Q: Which residue stands out at this site?

A: A valine on one strand of the target, an acyl-CoA thioesterase from Verrucomicrobiota. The starting nanobody both packs against it and hydrogen-bonds to its backbone. Every structure and binding outcome here is a prediction from a modelled interface, not a measurement.

Q: The target sequence is: MRDQPRGELVIQTIAMPKDTNANGDIFGGWVTSQMDLGSGILAAKTAHARVVTVAMEGMSFLEPVRVGDTVSCYARVEKIGRTSMTIPVEVWVTRHMTGEERRVTHGVFTLVAVDESGSPNLERRTNDRVRMKRPLQRFSASTI

The starting nanobody is: EVQLVESGGGLVQAGGSLRLSCVASGINFSSSVLAWYRQPPGNERDWVATIADDDEYYADSVKGRFTVSRDNAKNTLYLQMNSLEPEDTATYYCWDVQRNIWGQGTLVTVSS

Predicted complex (target, then binder):
Amino acid sequence: MRDQPRGELVIQTIAMPKDTNANGDIFGGWVTSQMDLGSGILAAKTAHARVVTVAMEGMSFLEPVRVGDTVSCYARVEKIGRTSMTIPVEVWVTRHMTGEERRVTHGVFTLVAVDESGSPNLERRTNDRVRMKRPLQRFSASTI
Amino acid sequence: EVQLVESGGGLVQAGGSLRLSCVASGINFSSSVLAWYRQPPGNERDWVATIADDDEYYADSVKGRFTVSRDNAKNTLYLQMNSLEPEDTATYYCWDVQRNIWGQGTLVTVSS
Repeated sequence: MRDQPRGELVIQTIAMPKDTNANGDIFGGWVTSQMDLGSGILAAKTAHARVVTVAMEGMSFLEPVRVGDTVSCYARVEKIGRTSMTIPVEVWVTRHMTGEERRVTHGVFTLVAVDESGSPNLERRTNDRVRMKRPLQRFSASTI
Repeated sequence: EVQLVESGGGLVQAGGSLRLSCVASGINFSSSVLAWYRQPPGNERDWVATIADDDEYYADSVKGRFTVSRDNAKNTLYLQMNSLEPEDTATYYCWDVQRNIWGQGTLVTVSS
């Protein structure tokens, strides 16, 4: 039995010739950049704030990405700290010719929420927005 | 008015050690998320290490050889680099993540 992707689909794109090295293989750096973008999308959505990637750990490149592959990044929030979010990311490909789906890369990204005042406190920033909106109301009504 | 100034770079033989420093003025580092990046000649900046509160994070290529730390009393971020390799040759930059402020960099050259 093949594993299933874990997490939310955050990036889906096609690997193109411009992303290859001299041997025609897709750069691992390009794959990493897709993971970074995807983790950033999820982190920003979670924090309701601009985020910055501050660590990339445990990167494993299991199989190559080929030109023409559909590249899908799945991300999930594993942990929320005082200033940071830990986001595992999986990269899956769908092979163009066969439709075969495989996990090719995984790693763990750490992102930090930043606010307009420069405060690093993720919990305070999230809590401040919640408190301002009052728990009994649809904050939807007022923007400030 | 806020400035980050790196120092401690230089020429070192492979297998050697260096300690880099980044001194801040105009801000208090104790609440900051701080990182080291490096830019090898002719290449883009690569992440090296990050310190956030009591948590330290390292790029896979430097884990076990480099140690990031800070001294809040001196408002200084450090990078201890051991077992240096020629591939560690780069300009090293200090970064205050939340404020998006970079230092000017310090050059490390590792010779064979």

Numbering runs sequentially along each chain, without an antibody scheme. How do the two meet?

A: That valine is target V54, and its backbone partners are the binder's framework W47 and CDR2 T50. W47 also covers target A55 and M56. In CDR1, V33 touches target V112, while W95 and V97 of CDR3 meet target V52. Y57 in CDR2 lies across target A55, E57 and T110, and framework K63 forms a salt bridge with target E57.

Q: Call the best design at each point the parent. Is Q98E neutral for predicted binding?

A: No, it is predicted to be very detrimental. Q98 in CDR3 only grazes target V114, G118 and P120, yet the mutant has no reliable pose. A negative charge may be poorly accommodated beside this largely nonpolar loop.

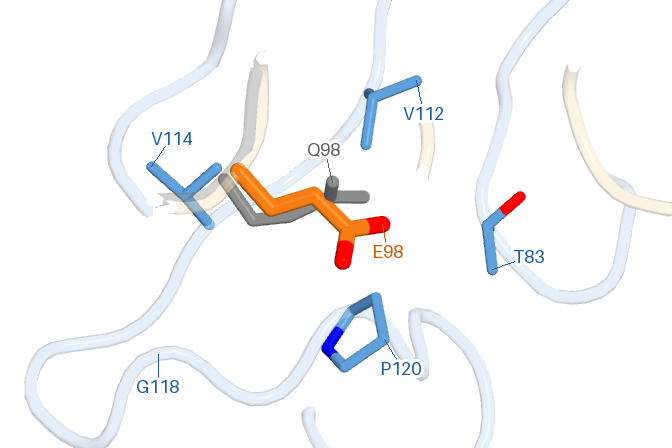
Q98E near target V114, G118 and P120, with the old side chain gray, the new one orange and target residues blue. The close-ups each come from a single predicted structure, whose polar contacts are dashed; the discussion ignores those that don't recur across predictions.

Q: If the parent acquires A52G, which way does predicted binding move?

A: Most likely far downward. Binder A52 in CDR2 has no consistent target contact, so lost contacts cannot explain why the mutant fails to dock convincingly. Glycine may make the loop too flexible.

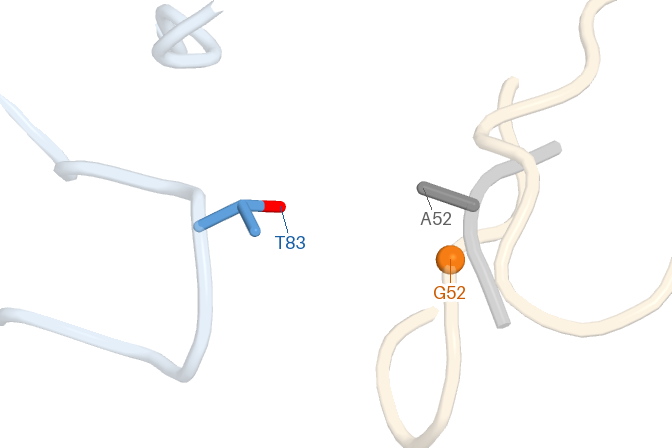
A52G shown with target T83.

Q: Would A52V make modelled binding worse or better?

A: Better, and this mutant becomes the parent. The pose shifts, and the new valine reaches target V112, which alanine did not steadily touch. Its extra methyl groups plausibly supply useful hydrophobic packing against that strand.

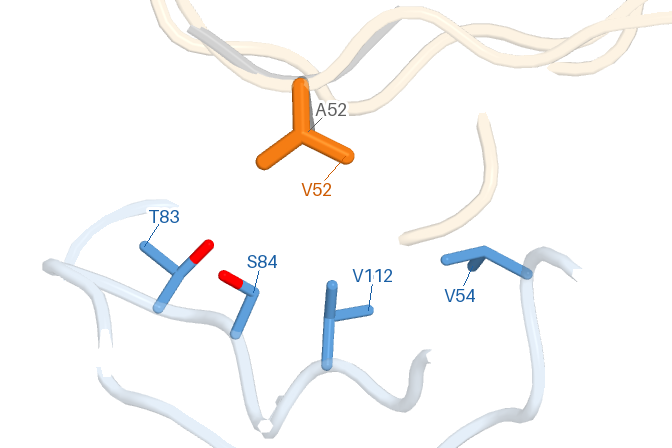
A52V among target V54, T83, S84 and V112.

Q: Should the T50D mutant be expected to bind worse than the parent?

A: Yes, far worse. Binder T50 offers target V54 both packing and a backbone hydrogen bond, whereas aspartate yields no dependable pose. A carboxylate is probably costly to bury against a valine.

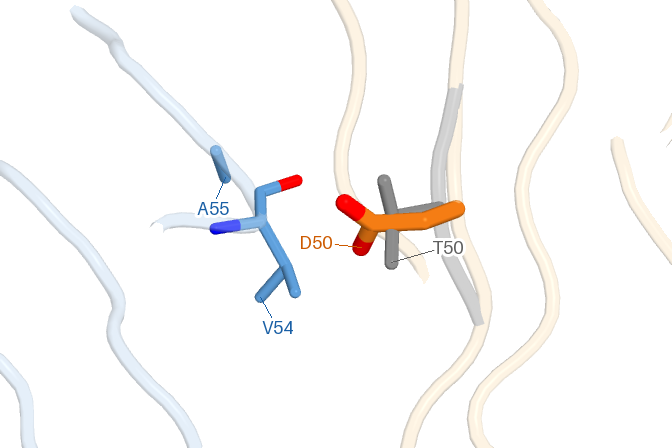
T50D beside target V54 and A55.

Q: What happens to predicted binding with V33W and V97M together?

A: It drops sharply. Binder V33 rests on target V112, and binder V97 on target V52 and V54, but the mutant cannot be placed with confidence. The larger side chains may crowd this cluster of valines, though neither edit can be blamed alone.

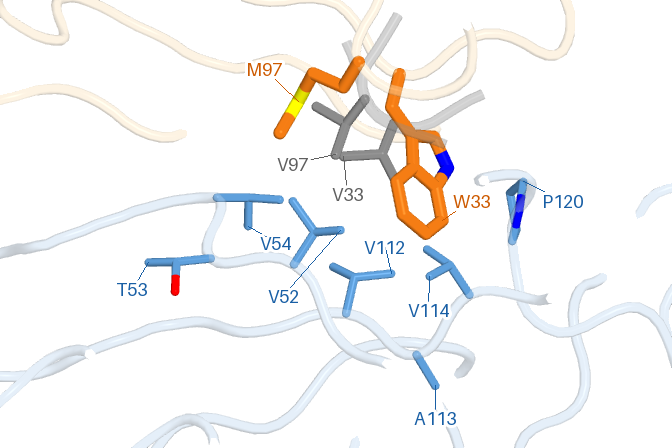
V33W and V97M with target V52, V54, V112 and V114.

Q: Does V33M sacrifice predicted binding strength?

A: Yes, it does. Methionine keeps the valine's contact with target V112 and adds target V52, V114 and P120. However, the pose shifts, and despite some new packing elsewhere, target V54 loses its hydrogen bond with binder W47 and its contact with binder V97. The longer side chain may gain reach at the expense of its neighbors' fit.

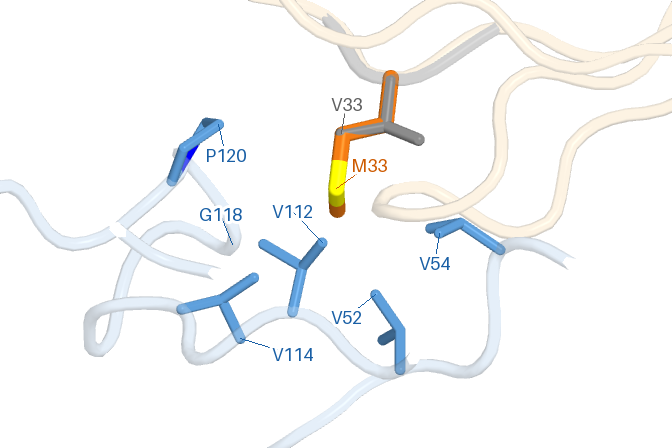
V33M among target V52, V112, V114 and P120.

Q: Is Y57S a neutral edit in the predictions?

A: No, it is strongly detrimental. The binder's tyrosine spans target A55, E57 and T110, and with serine no credible pose emerges. Serine retains a hydroxyl but presumably cannot replace the ring's broad packing surface.

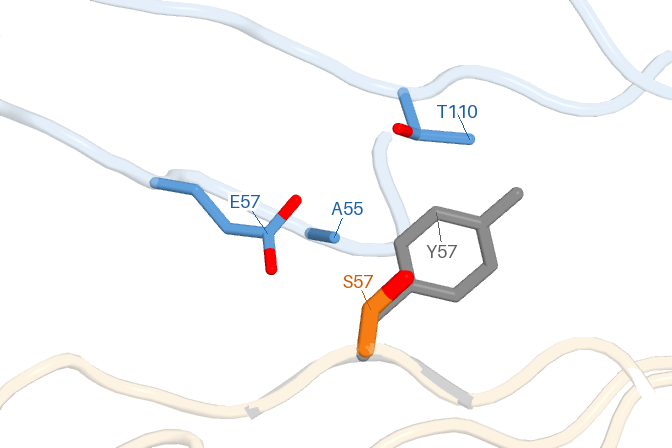
Y57S with target A55, E57 and T110.

Q: Suppose the parent takes on V97Q. Where does modelled binding go?

A: Steeply downward, most likely. Binder V97 sits against target V52 and V54, while the glutamine mutant finds no settled position. Its polar amide may lack a suitable partner between those hydrophobic side chains.

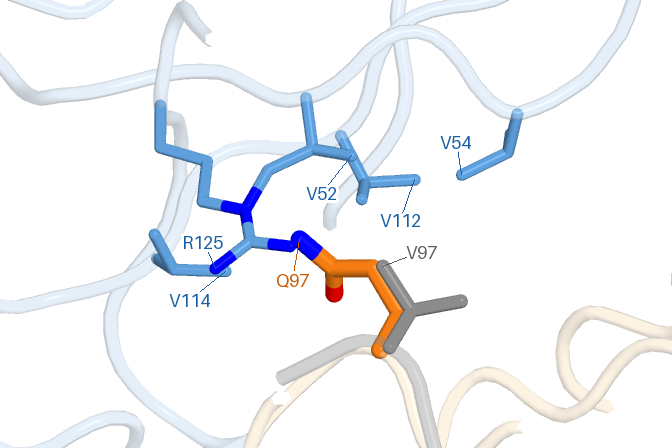
V97Q near target V52, V54, V112 and V114.

Q: Would D55W make the predicted binding better or worse?

A: Much worse. D55 in CDR2 only brushes target K79, and tryptophan leaves the pose uncertain. So slight a contact does not explain so large a loss.

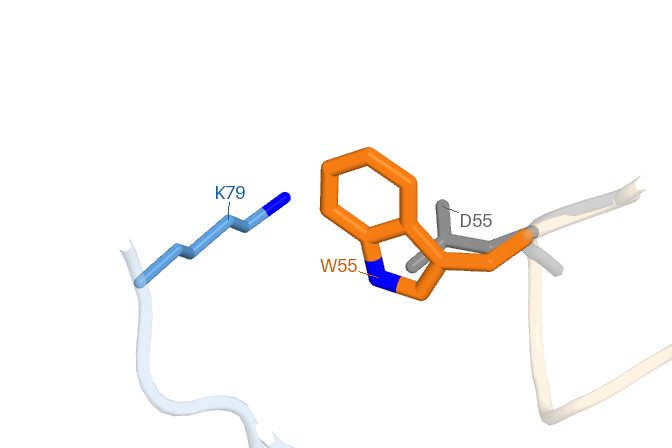
D55W shown with target K79.

Q: Is the Q98L mutant expected to bind worse than the parent?

A: No, it is expected to bind better, and Q98L joins A52V in the parent. Glutamine, which by now lies against target V114 and P120, gives way to a leucine that contacts target V52 and G118 and hydrogen-bonds through its backbone to target R50.

The pose shifts at some cost: binder W47 loses its hydrogen bond to target V54, binder V33 leaves target V112, and binder D53 loses a salt bridge with target R82. The better fit of a nonpolar residue at 98 seems to outweigh those losses.

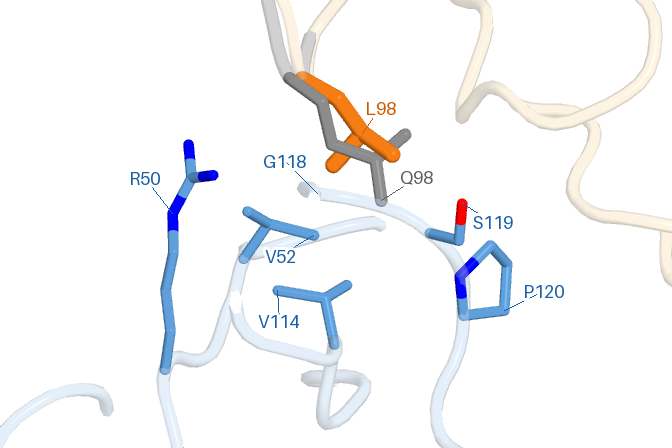
Q98L among target R50, V52, V114, G118 and P120.

Q: If T50V and Y58D go in together, what happens to computed binding?

A: It decreases greatly. Valine at binder position 50 still touches target V54, but it lacks threonine's hydroxyl, and the backbone hydrogen bond disappears. Binder position 58 skims target E57 before and after. The pose also moves, taking binder L98 off target V52. The missing hydroxyl is a reasonable suspect, but the added negative charge could contribute too.

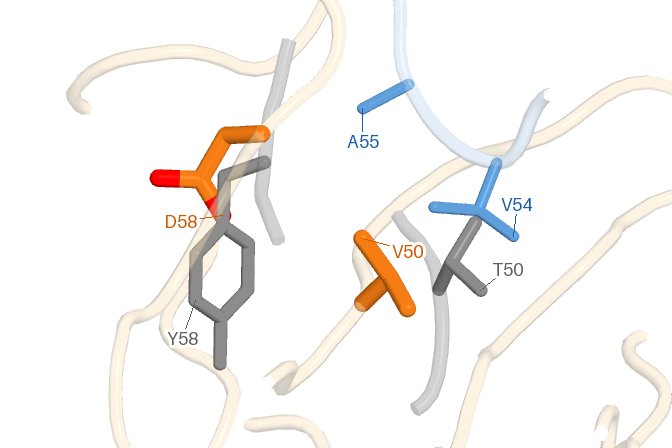
T50V and Y58D with target V54 and A55.

Q: Does S31N cost any predicted strength?

A: No, strength is roughly preserved in the prediction, and the parent stays as it is. S31 in CDR1 hardly reaches target G118, S119 and P120, and asparagine just grazes the first two. Exchanging small polar residues at the rim appears to matter little.

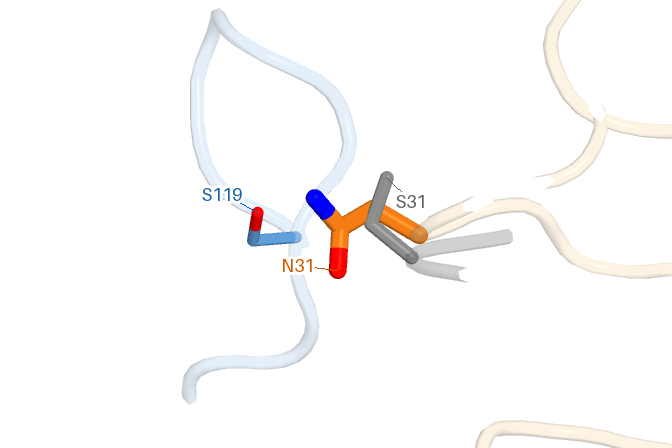
S31N beside target S119.

Q: Are D53W and Y57L, taken together, neutral for modelled binding?

A: Yes, about neutral, and neither is carried forward. Binder position 53 goes from a glancing contact with target P120 to packing against target L122. Binder position 57 leaves target V54, A55 and T110 for S84.

In the shifted pose, binder T50 loses its hydrogen bond to the backbone of target V54, while binder Y37 gains one. The gains may offset the losses, which does not show that either edit is harmless alone.

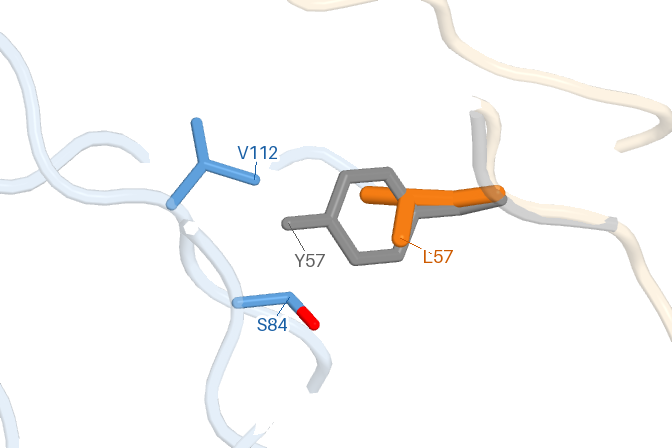
Y57L with target S84 and V112.

Q: Which direction does predicted binding take if the parent acquires S31R and V52I?

A: Most likely a long way down. Arginine replaces a marginal serine contact with a positive charge close to target R82. Binder V52, resting on target P120 in this parent, becomes an isoleucine that only skims target V54, S84, T110 and V112 as the pose changes. Charge repulsion and poorer packing are both plausible, and this mutant cannot separate them.

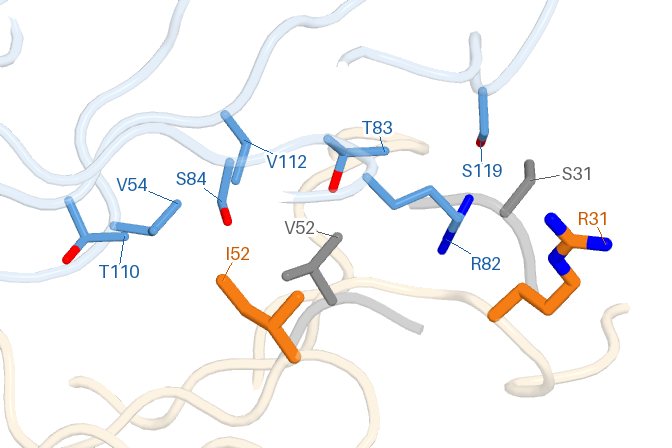
S31R and V52I with target V54, R82, S84, T110 and V112.

Q: Would V33I with L98I make computed binding worse or better?

A: Better, and both edits enter the parent. Binder position 33 moves its contact from target V52 to target V54 and V112. Binder I98 keeps the backbone hydrogen bond to target R50 and the contact with target G118, but gives up target V52. One extra carbon at 33 may fill space without the disruption seen with methionine, although the gain belongs to the pair.

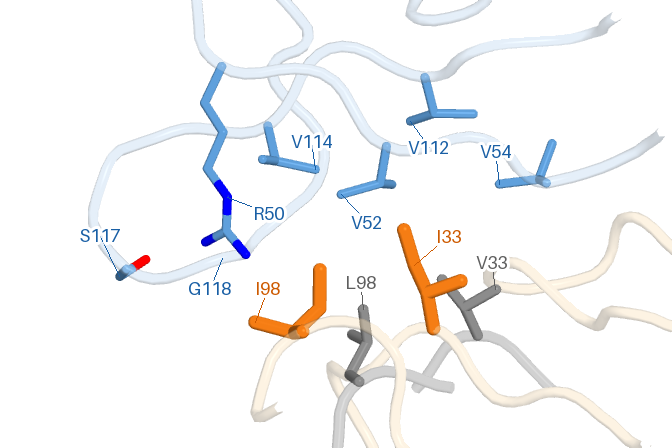
V33I and L98I among target R50, V52, V54, V112 and G118.

Q: Should we expect the V97K mutant to bind worse than this parent?

A: No, it is predicted to bind about the same, so valine stays. Lysine preserves the contact with target V52 and adds a hydrogen bond to the backbone of target T53, while binder I33 also picks up target V52. Lysine's hydrocarbon stem may stand in for valine while its tip finds a partner, something glutamine apparently cannot manage in the earlier parent.

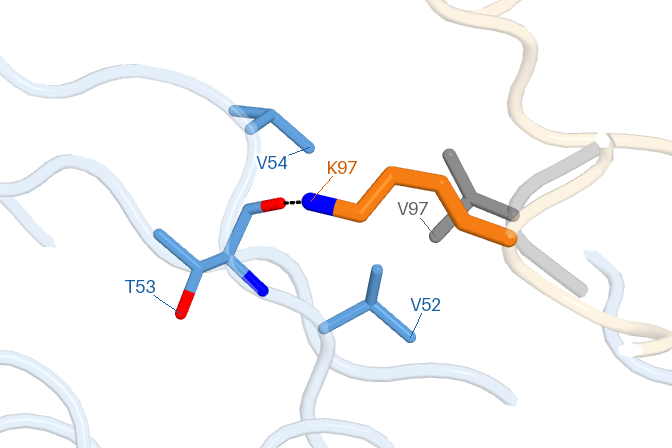
V97K beside target V52, T53 and V54.

Q: What happens to predicted binding on introducing S31Q and T50I?

A: It falls heavily. Binder S31 scarcely meets target G118 and P120, whereas binder T50 packs and hydrogen-bonds at target V54. The mutant has no trustworthy pose. Since S31N is tolerated, the bulkier, hydroxyl-free isoleucine is the likelier cause, though it is not tested alone.

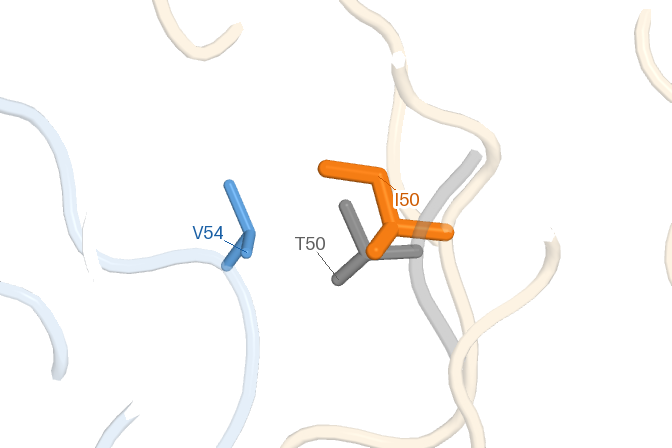
T50I next to target V54.

Q: Which design is best overall?

A: The one carrying V33I, A52V and Q98I, the last reached by way of leucine. It is predicted to bind far better than the start, with a confidently modelled interface.

Its sequence is: EVQLVESGGGLVQAGGSLRLSCVASGINFSSSILAWYRQPPGNERDWVATIVDDDEYYADSVKGRFTVSRDNAKNTLYLQMNSLEPEDTATYYCWDVIRNIWGQGTLVTVSS

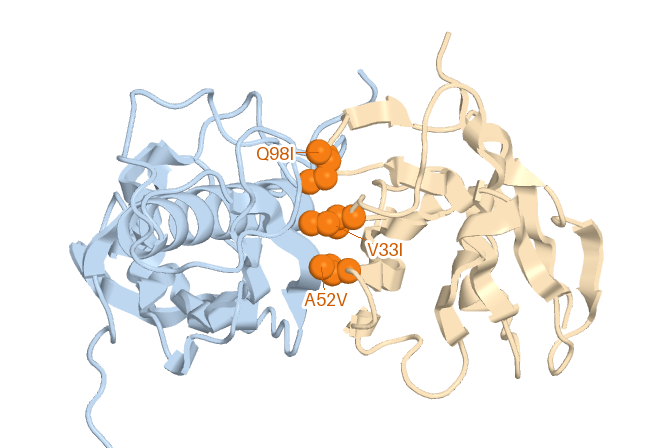
The whole final complex, with the target pale blue, the binder pale orange and the side chains from V33I, A52V and Q98I as orange spheres.

Q: What does this target want from a binder?

A: The predictions favor close hydrophobic packing around target V54, supplied by binder I33, W47, T50, V52 and Y57. They favor threonine at 50, which also hydrogen-bonds to the target backbone, modest branched side chains at 33 and 52, and tyrosine over serine at 57. In CDR3, they favor valine or lysine at 97 against target V52, and leucine or isoleucine at 98 beside target G118.

Framework residues add polar contacts that no edit probes: binder K63 pairs with target E57, and binder E44 and D60 hydrogen-bond to the backbone of target G29 and G58, respectively.

On the binder, the predictions argue against acids at 50 or 98, glycine at 52, methionine at 33, glutamine at 97 and tryptophan at 55. Paired edits also cast doubt on tryptophan at 33, removing the hydroxyl at 50, and placing a positive charge near target R82.